The starting design is an 83-residue minibinder of four helices, modelled against SoxS, the superoxide response transcriptional regulator of Enterobacterales. All structures and binding outcomes described here are computed predictions, not measurements.

Target sequence: MDEHIDQPLNIDVVAKKSGYSKWYLQRMFRTVTHQTLGDYIRQRRLLLAAVELRTTERPIFDIAMDLGYVSQQTFSRVFRRQFDRTPSDYRHRL

Starting binder sequence: SKELLKEQIKTFKEAFDEFKNVMKNGSKDEQRAYIRDLLKGDGFTEEEEKLMLENTPLKIIASILNEAFSEALAIMIKKLAAQ

The binder's first helix lies against the target's Tyr24, Leu25 and Met28, while its second covers target Lys22 and Leu37. The following loop runs past Gly38 and Arg42 of SoxS. The fourth helix stretches from target Asp66 and Leu67 across Ile41 and Tyr40 to Phe29 and Val32. Each trial edits the best binder so far, called the parent sequence.

Trial 1 makes L51A in the third helix, where the leucine only grazes target Gly68 and Val70. Predicted binding is essentially unchanged, so the parent sequence stays. Alanine just reaches Gly68, and the longer side chain seems to add little in this setting.

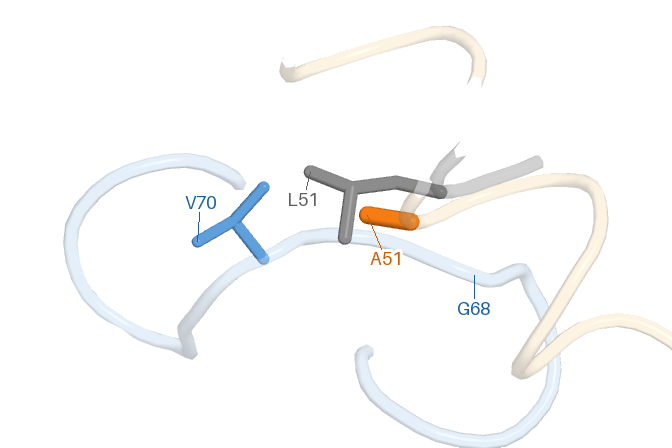
L51A beside target Gly68 and Val70, with the old side chain in gray, the new one in orange and target residues in blue. Throughout, dashed lines are the polar contacts of just the one model drawn; only those that persist from model to model count as bonds in the text.

Trial 2 tests Y34W, enlarging a second-helix ring that rests on target Lys22. The edit is predicted to leave binding about the same and is dropped. Tryptophan reaches target Leu25 as well, but binder Leu38 loses its contact there, so packing may simply be redistributed.

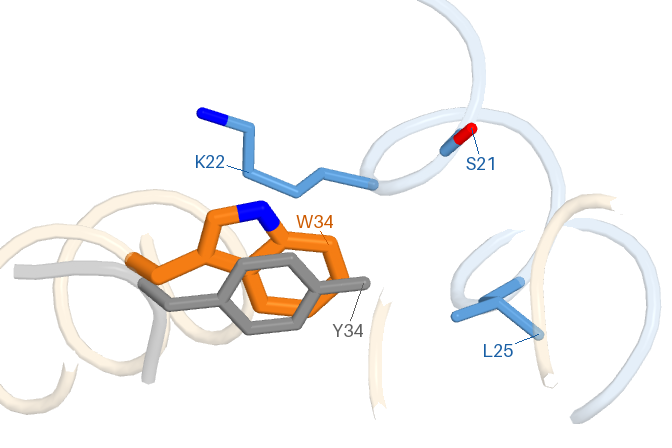
Y34W with target Ser21, Lys22 and Leu25.

In trial 3, T11I replaces a first-helix threonine lying against target Tyr24. No real change in binding is predicted, and threonine stays. Isoleucine meets the same ring, and its extra nonpolar surface finds no further partner.

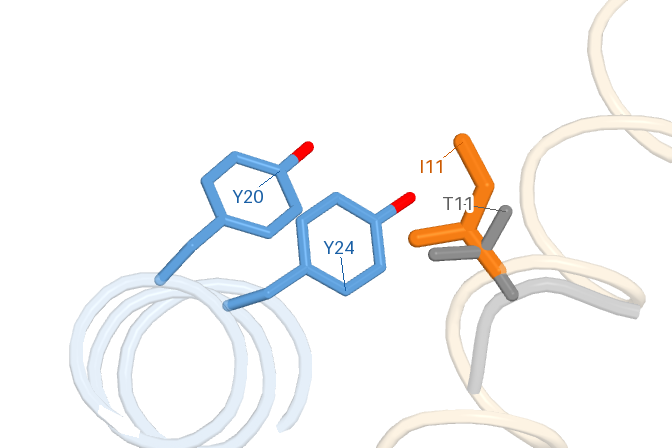
T11I near target Tyr20 and Tyr24.

Trial 4, T11M/F69L, changes that threonine on target Tyr24 together with a fourth-helix phenylalanine that touches target Leu25 and Leu37. The pair is predicted to be neutral and is set aside. Methionine keeps the contact with Tyr24, while leucine holds Leu25 but no longer reaches Leu37. An aromatic ring appears unnecessary at binder position 69.

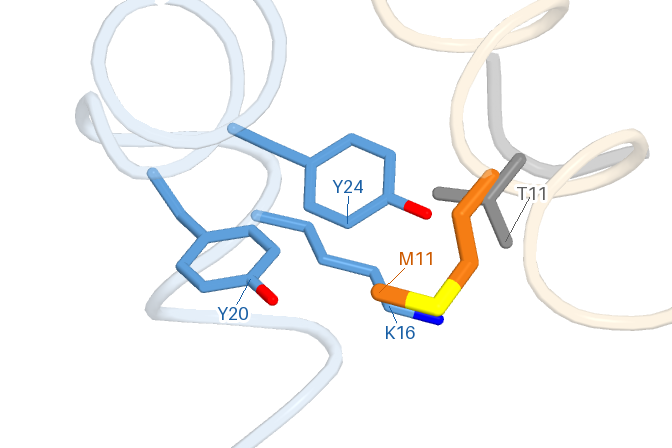
T11M with target Lys16, Tyr20 and Tyr24.

Trial 5 introduces Q8V where the first helix leans on target Met28. Modelled binding holds level, leaving the parent sequence in place. Valine still touches Met28, and its backbone forms a hydrogen bond to target Tyr24, with no evident benefit.

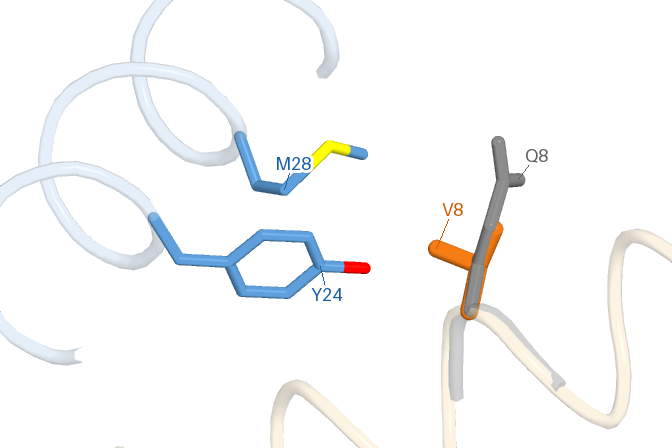
Q8V beside target Tyr24 and Met28.

In trial 6, F12M removes a first-helix ring nestled among target Tyr24, Leu25 and Met28. It is predicted neither to improve nor to impair binding, and is not kept. Methionine touches the same residues, suggesting that a flexible hydrophobic chain can cover this patch as well as a ring.

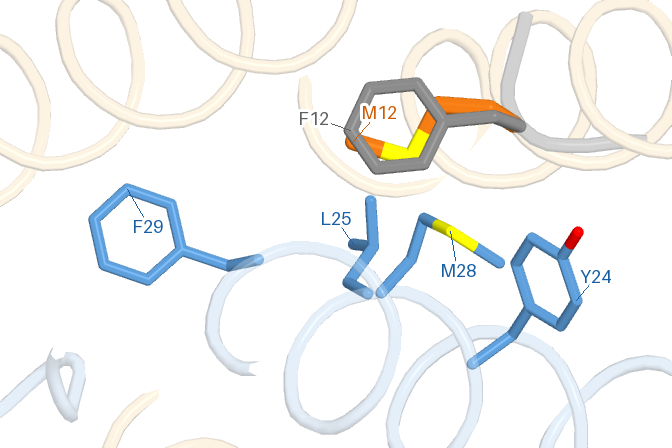
F12M among target Tyr24, Leu25, Met28 and Phe29.

Trial 7 makes A68Y in the fourth helix, whose alanine sits against target Phe29 and Tyr40. This is predicted to impair binding severely, and alanine is retained. Tyrosine touches both rings and target Leu37 too. It probably crowds a space suited to a methyl group, a reminder that added contact need not mean a better fit.

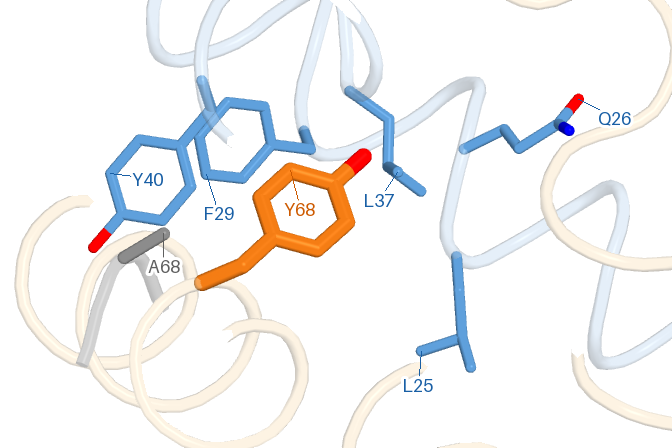
A68Y with target Leu25, Gln26, Phe29, Leu37 and Tyr40.

Trial 8 tries L51K, putting a charge where leucine skims target Gly68 and Val70. Predicted binding hardly moves, so the edit is dropped. Lysine makes no lasting contact with the target and may just point into solvent.

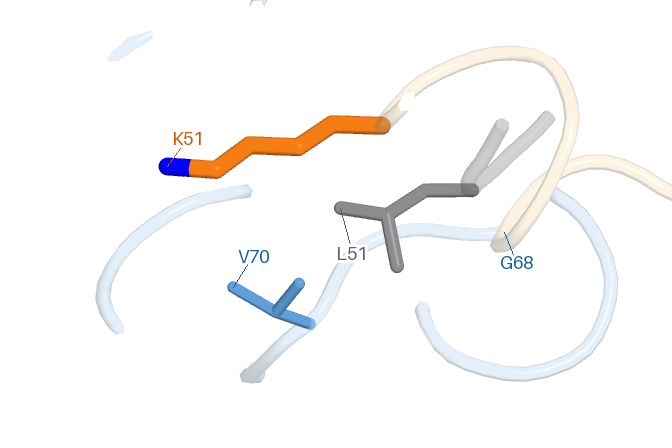
L51K near target Gly68 and Val70.

Trial 9 combines E54A/T56R. Binder Glu54, in a loop, has no stable partner on the target, while Thr56, at the start of the fourth helix, hydrogen bonds to the backbone of target Asp66 and Leu67. Together the edits are predicted to improve binding, and both enter the parent sequence.

Arg56 forms a salt bridge with target Asp66, despite the nearby positive charge of target Arg58, and binder Pro57 settles onto target Leu67. Binder Asp42 also shifts from target Gln26, Thr36 and Leu37 toward Gly38 and Arg42. Since Ala54 still has no steady contact, the salt bridge is the likelier cause, although neither edit is tested alone.

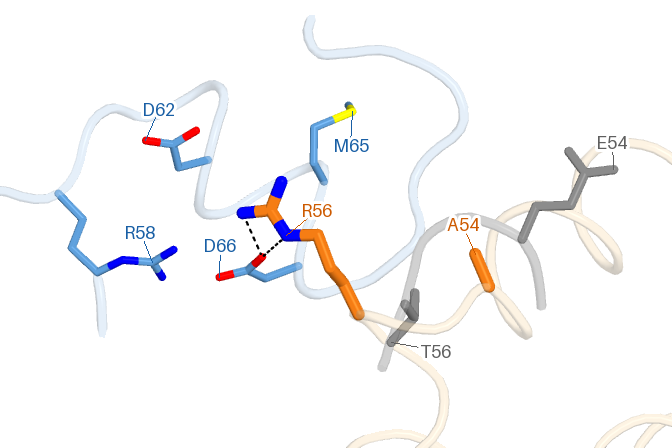
E54A/T56R with target Arg58, Asp62, Met65 and Asp66, the old binder overlaid on the new pose.

In trial 10, M52P replaces a third-helix methionine that lightly brushes target Ile41, Arg45 and Gly68. The edit is predicted to impair binding greatly and is rejected. The binder adopts a different pose, with proline making no stable target contact. Proline lacks the amide hydrogen used in helical bonding, so a disturbed backbone is a plausible cause.

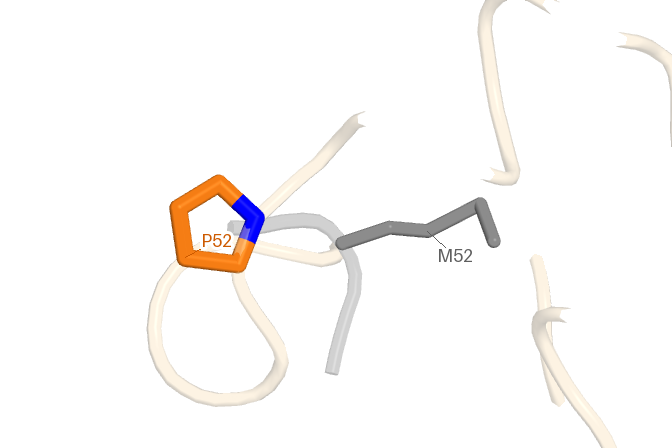
M52P, with the old binder overlaid on the new pose and no target residue near enough to draw.

Trial 11 applies E67W to a fourth-helix glutamate that forms a salt bridge with target Arg44. Binding is expected to stay much the same, and glutamate remains. Tryptophan lies against that arginine, perhaps making up in packing what is lost in charge pairing.

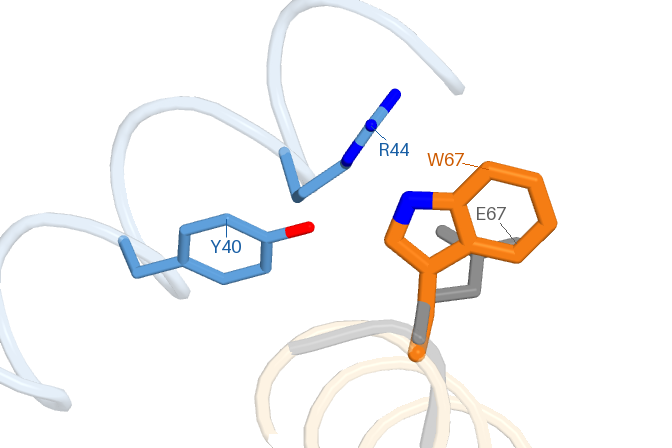
E67W beside target Tyr40 and Arg44.

Trial 12, L65F/A68V, enlarges two fourth-helix residues: the leucine touches target Leu37 and Ile41, and the alanine target Phe29 and Tyr40. The combination is predicted to impair binding and is discarded. Both positions keep their partners, but binder Leu39 loses its hold on target Leu37 and Ile41. Added bulk may push the surfaces apart, which would agree with A68Y, though either edit could be responsible.

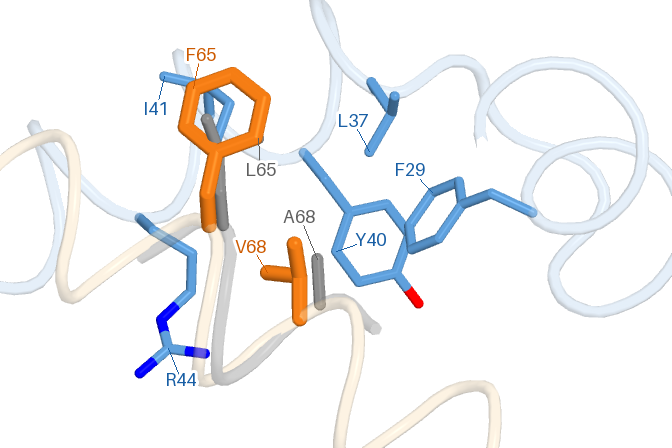
L65F/A68V with target Phe29, Leu37, Tyr40, Ile41 and Arg44.

Trial 13 moves one helical turn along to A72V, where alanine rests on target Phe29. The prediction shows no appreciable change, and the parent sequence stands. Valine adds contact with target Val32 while binder Met76 loses it, which looks like an even exchange.

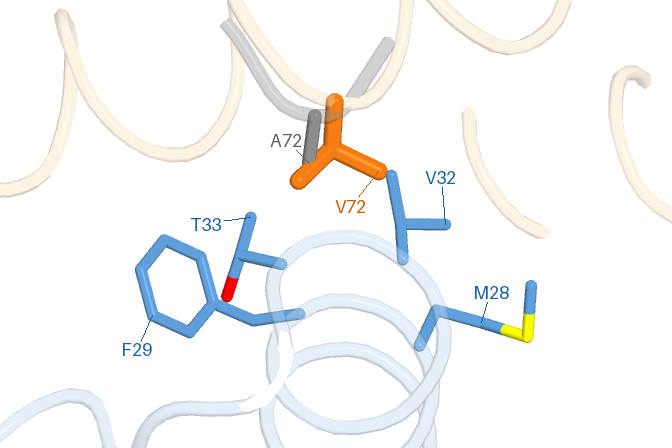
A72V among target Met28, Phe29, Val32 and Thr33.

In trial 14, L65M/M76H alters the leucine on target Leu37 and Ile41 and the methionine on target Met28 and Val32. Predicted binding is about equal, so neither edit is carried forward. Binder Met65 keeps only Ile41, while His76 retains both of its predecessor's partners. Side chains of broadly similar size seem acceptable here.

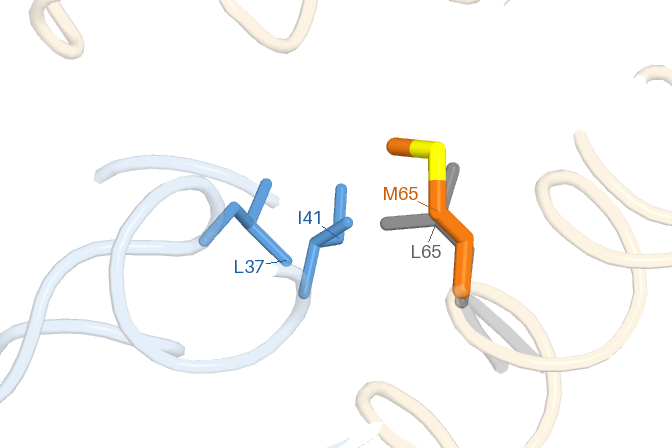
L65M beside target Leu37 and Ile41.

Trial 15 repeats L51A, now in a parent sequence whose leucine rests against target Val70. This time the edit is predicted to improve binding, and it is adopted. Alanine still touches Val70, and binder Met52 gains a hydrogen bond between its backbone and that of target Gly68. Binder Arg56 adds a salt bridge to target Asp62 and contact with target Met65. The smaller side chain probably lets this region sit closer, an advantage that appears only with E54A/T56R present. A neutral edit can therefore deserve another trial once its surroundings change.

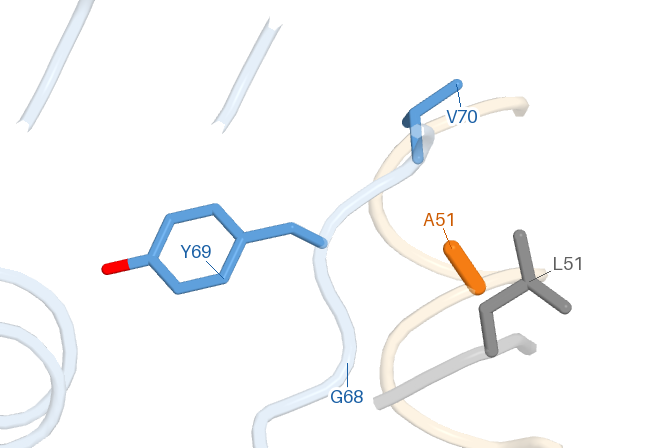
L51A with target Gly68, Tyr69 and Val70.

Trial 16 makes D37E/R56T. Binder Asp37, in the second helix, pairs with target Lys22, while Arg56 bridges target Asp62 and Asp66 and lies along target Met65. These edits are predicted to impair binding sharply and are not kept. Glutamate touches Lys22 without the salt bridge, and threonine only grazes target Asp66, Leu67 and Gly68. Losing the arginine's charge pairs probably matters most, given trial 9, but D37E may share the cost.

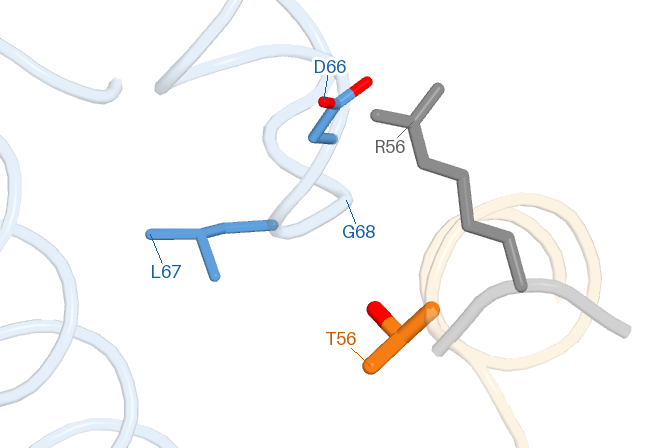
R56T near target Asp66, Leu67 and Gly68, the old binder overlaid on the new pose.

Trial 17 tests D42N/I60D. The binder's loop residue Asp42 hydrogen bonds with target Gly38 and Arg42, and its fourth-helix Ile60 lies against target Asp66. The pair is predicted to impair binding, so the parent sequence is retained. Asparagine preserves the loop's contacts and adds target Leu37, whereas Asp60 scarcely reaches the target, and binder Arg56 loses its bridge to target Asp62. Placing a carboxylate beside an acidic patch is the likelier problem, though the two effects are not separated.

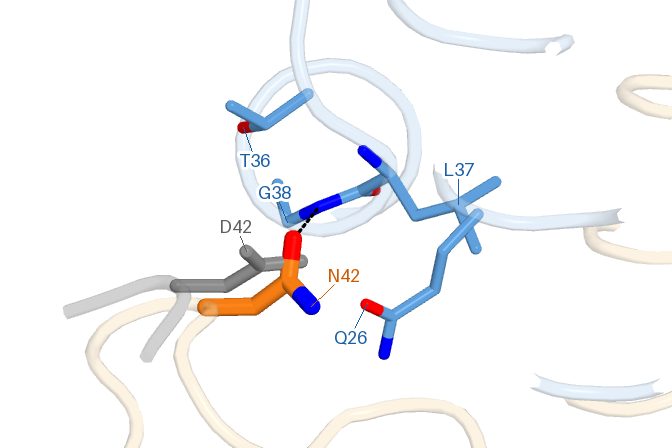
D42N with target Gln26, Thr36, Leu37 and Gly38.

The best design overall carries L51A/E54A/T56R. Its interface is modelled with confidence, and the combined edits are predicted to improve binding greatly over the starting design.

Final binder sequence: SKELLKEQIKTFKEAFDEFKNVMKNGSKDEQRAYIRDLLKGDGFTEEEEKAMLANRPLKIIASILNEAFSEALAIMIKKLAAQ

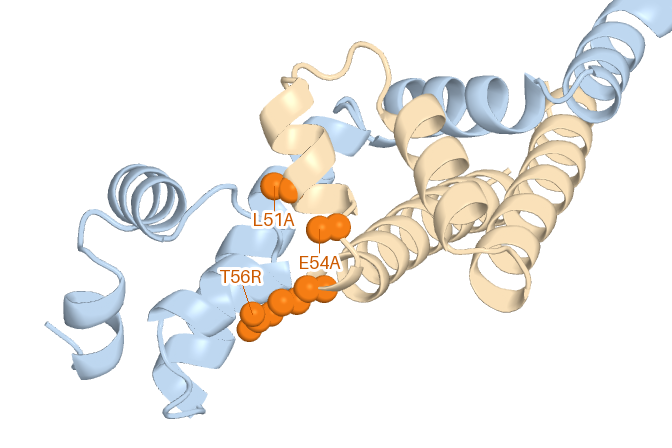
The final complex, with SoxS in pale blue, the binder in pale orange and the L51A/E54A/T56R side chains as orange spheres.

Against SoxS, the predictions favor a close hydrophobic fit flanked by complementary charges. Binder positions 12, 38, 39, 64, 65 and 69 supply nonpolar side chains for the surface around target Leu25, Leu37 and Ile41, and positions 12 and 69 need not be aromatic. Alanine suits position 68, opposite target Phe29 and Tyr40. Toward the edges, the favored design has Arg56 facing target Asp62 and Asp66, accompanied by Ala54 and by a small Ala51 against target Val70, and it keeps Asp37 paired with target Lys22. The predictions argue against bulk at position 68, proline at position 52 and, less certainly, a large ring at position 65 or a negative charge at position 60.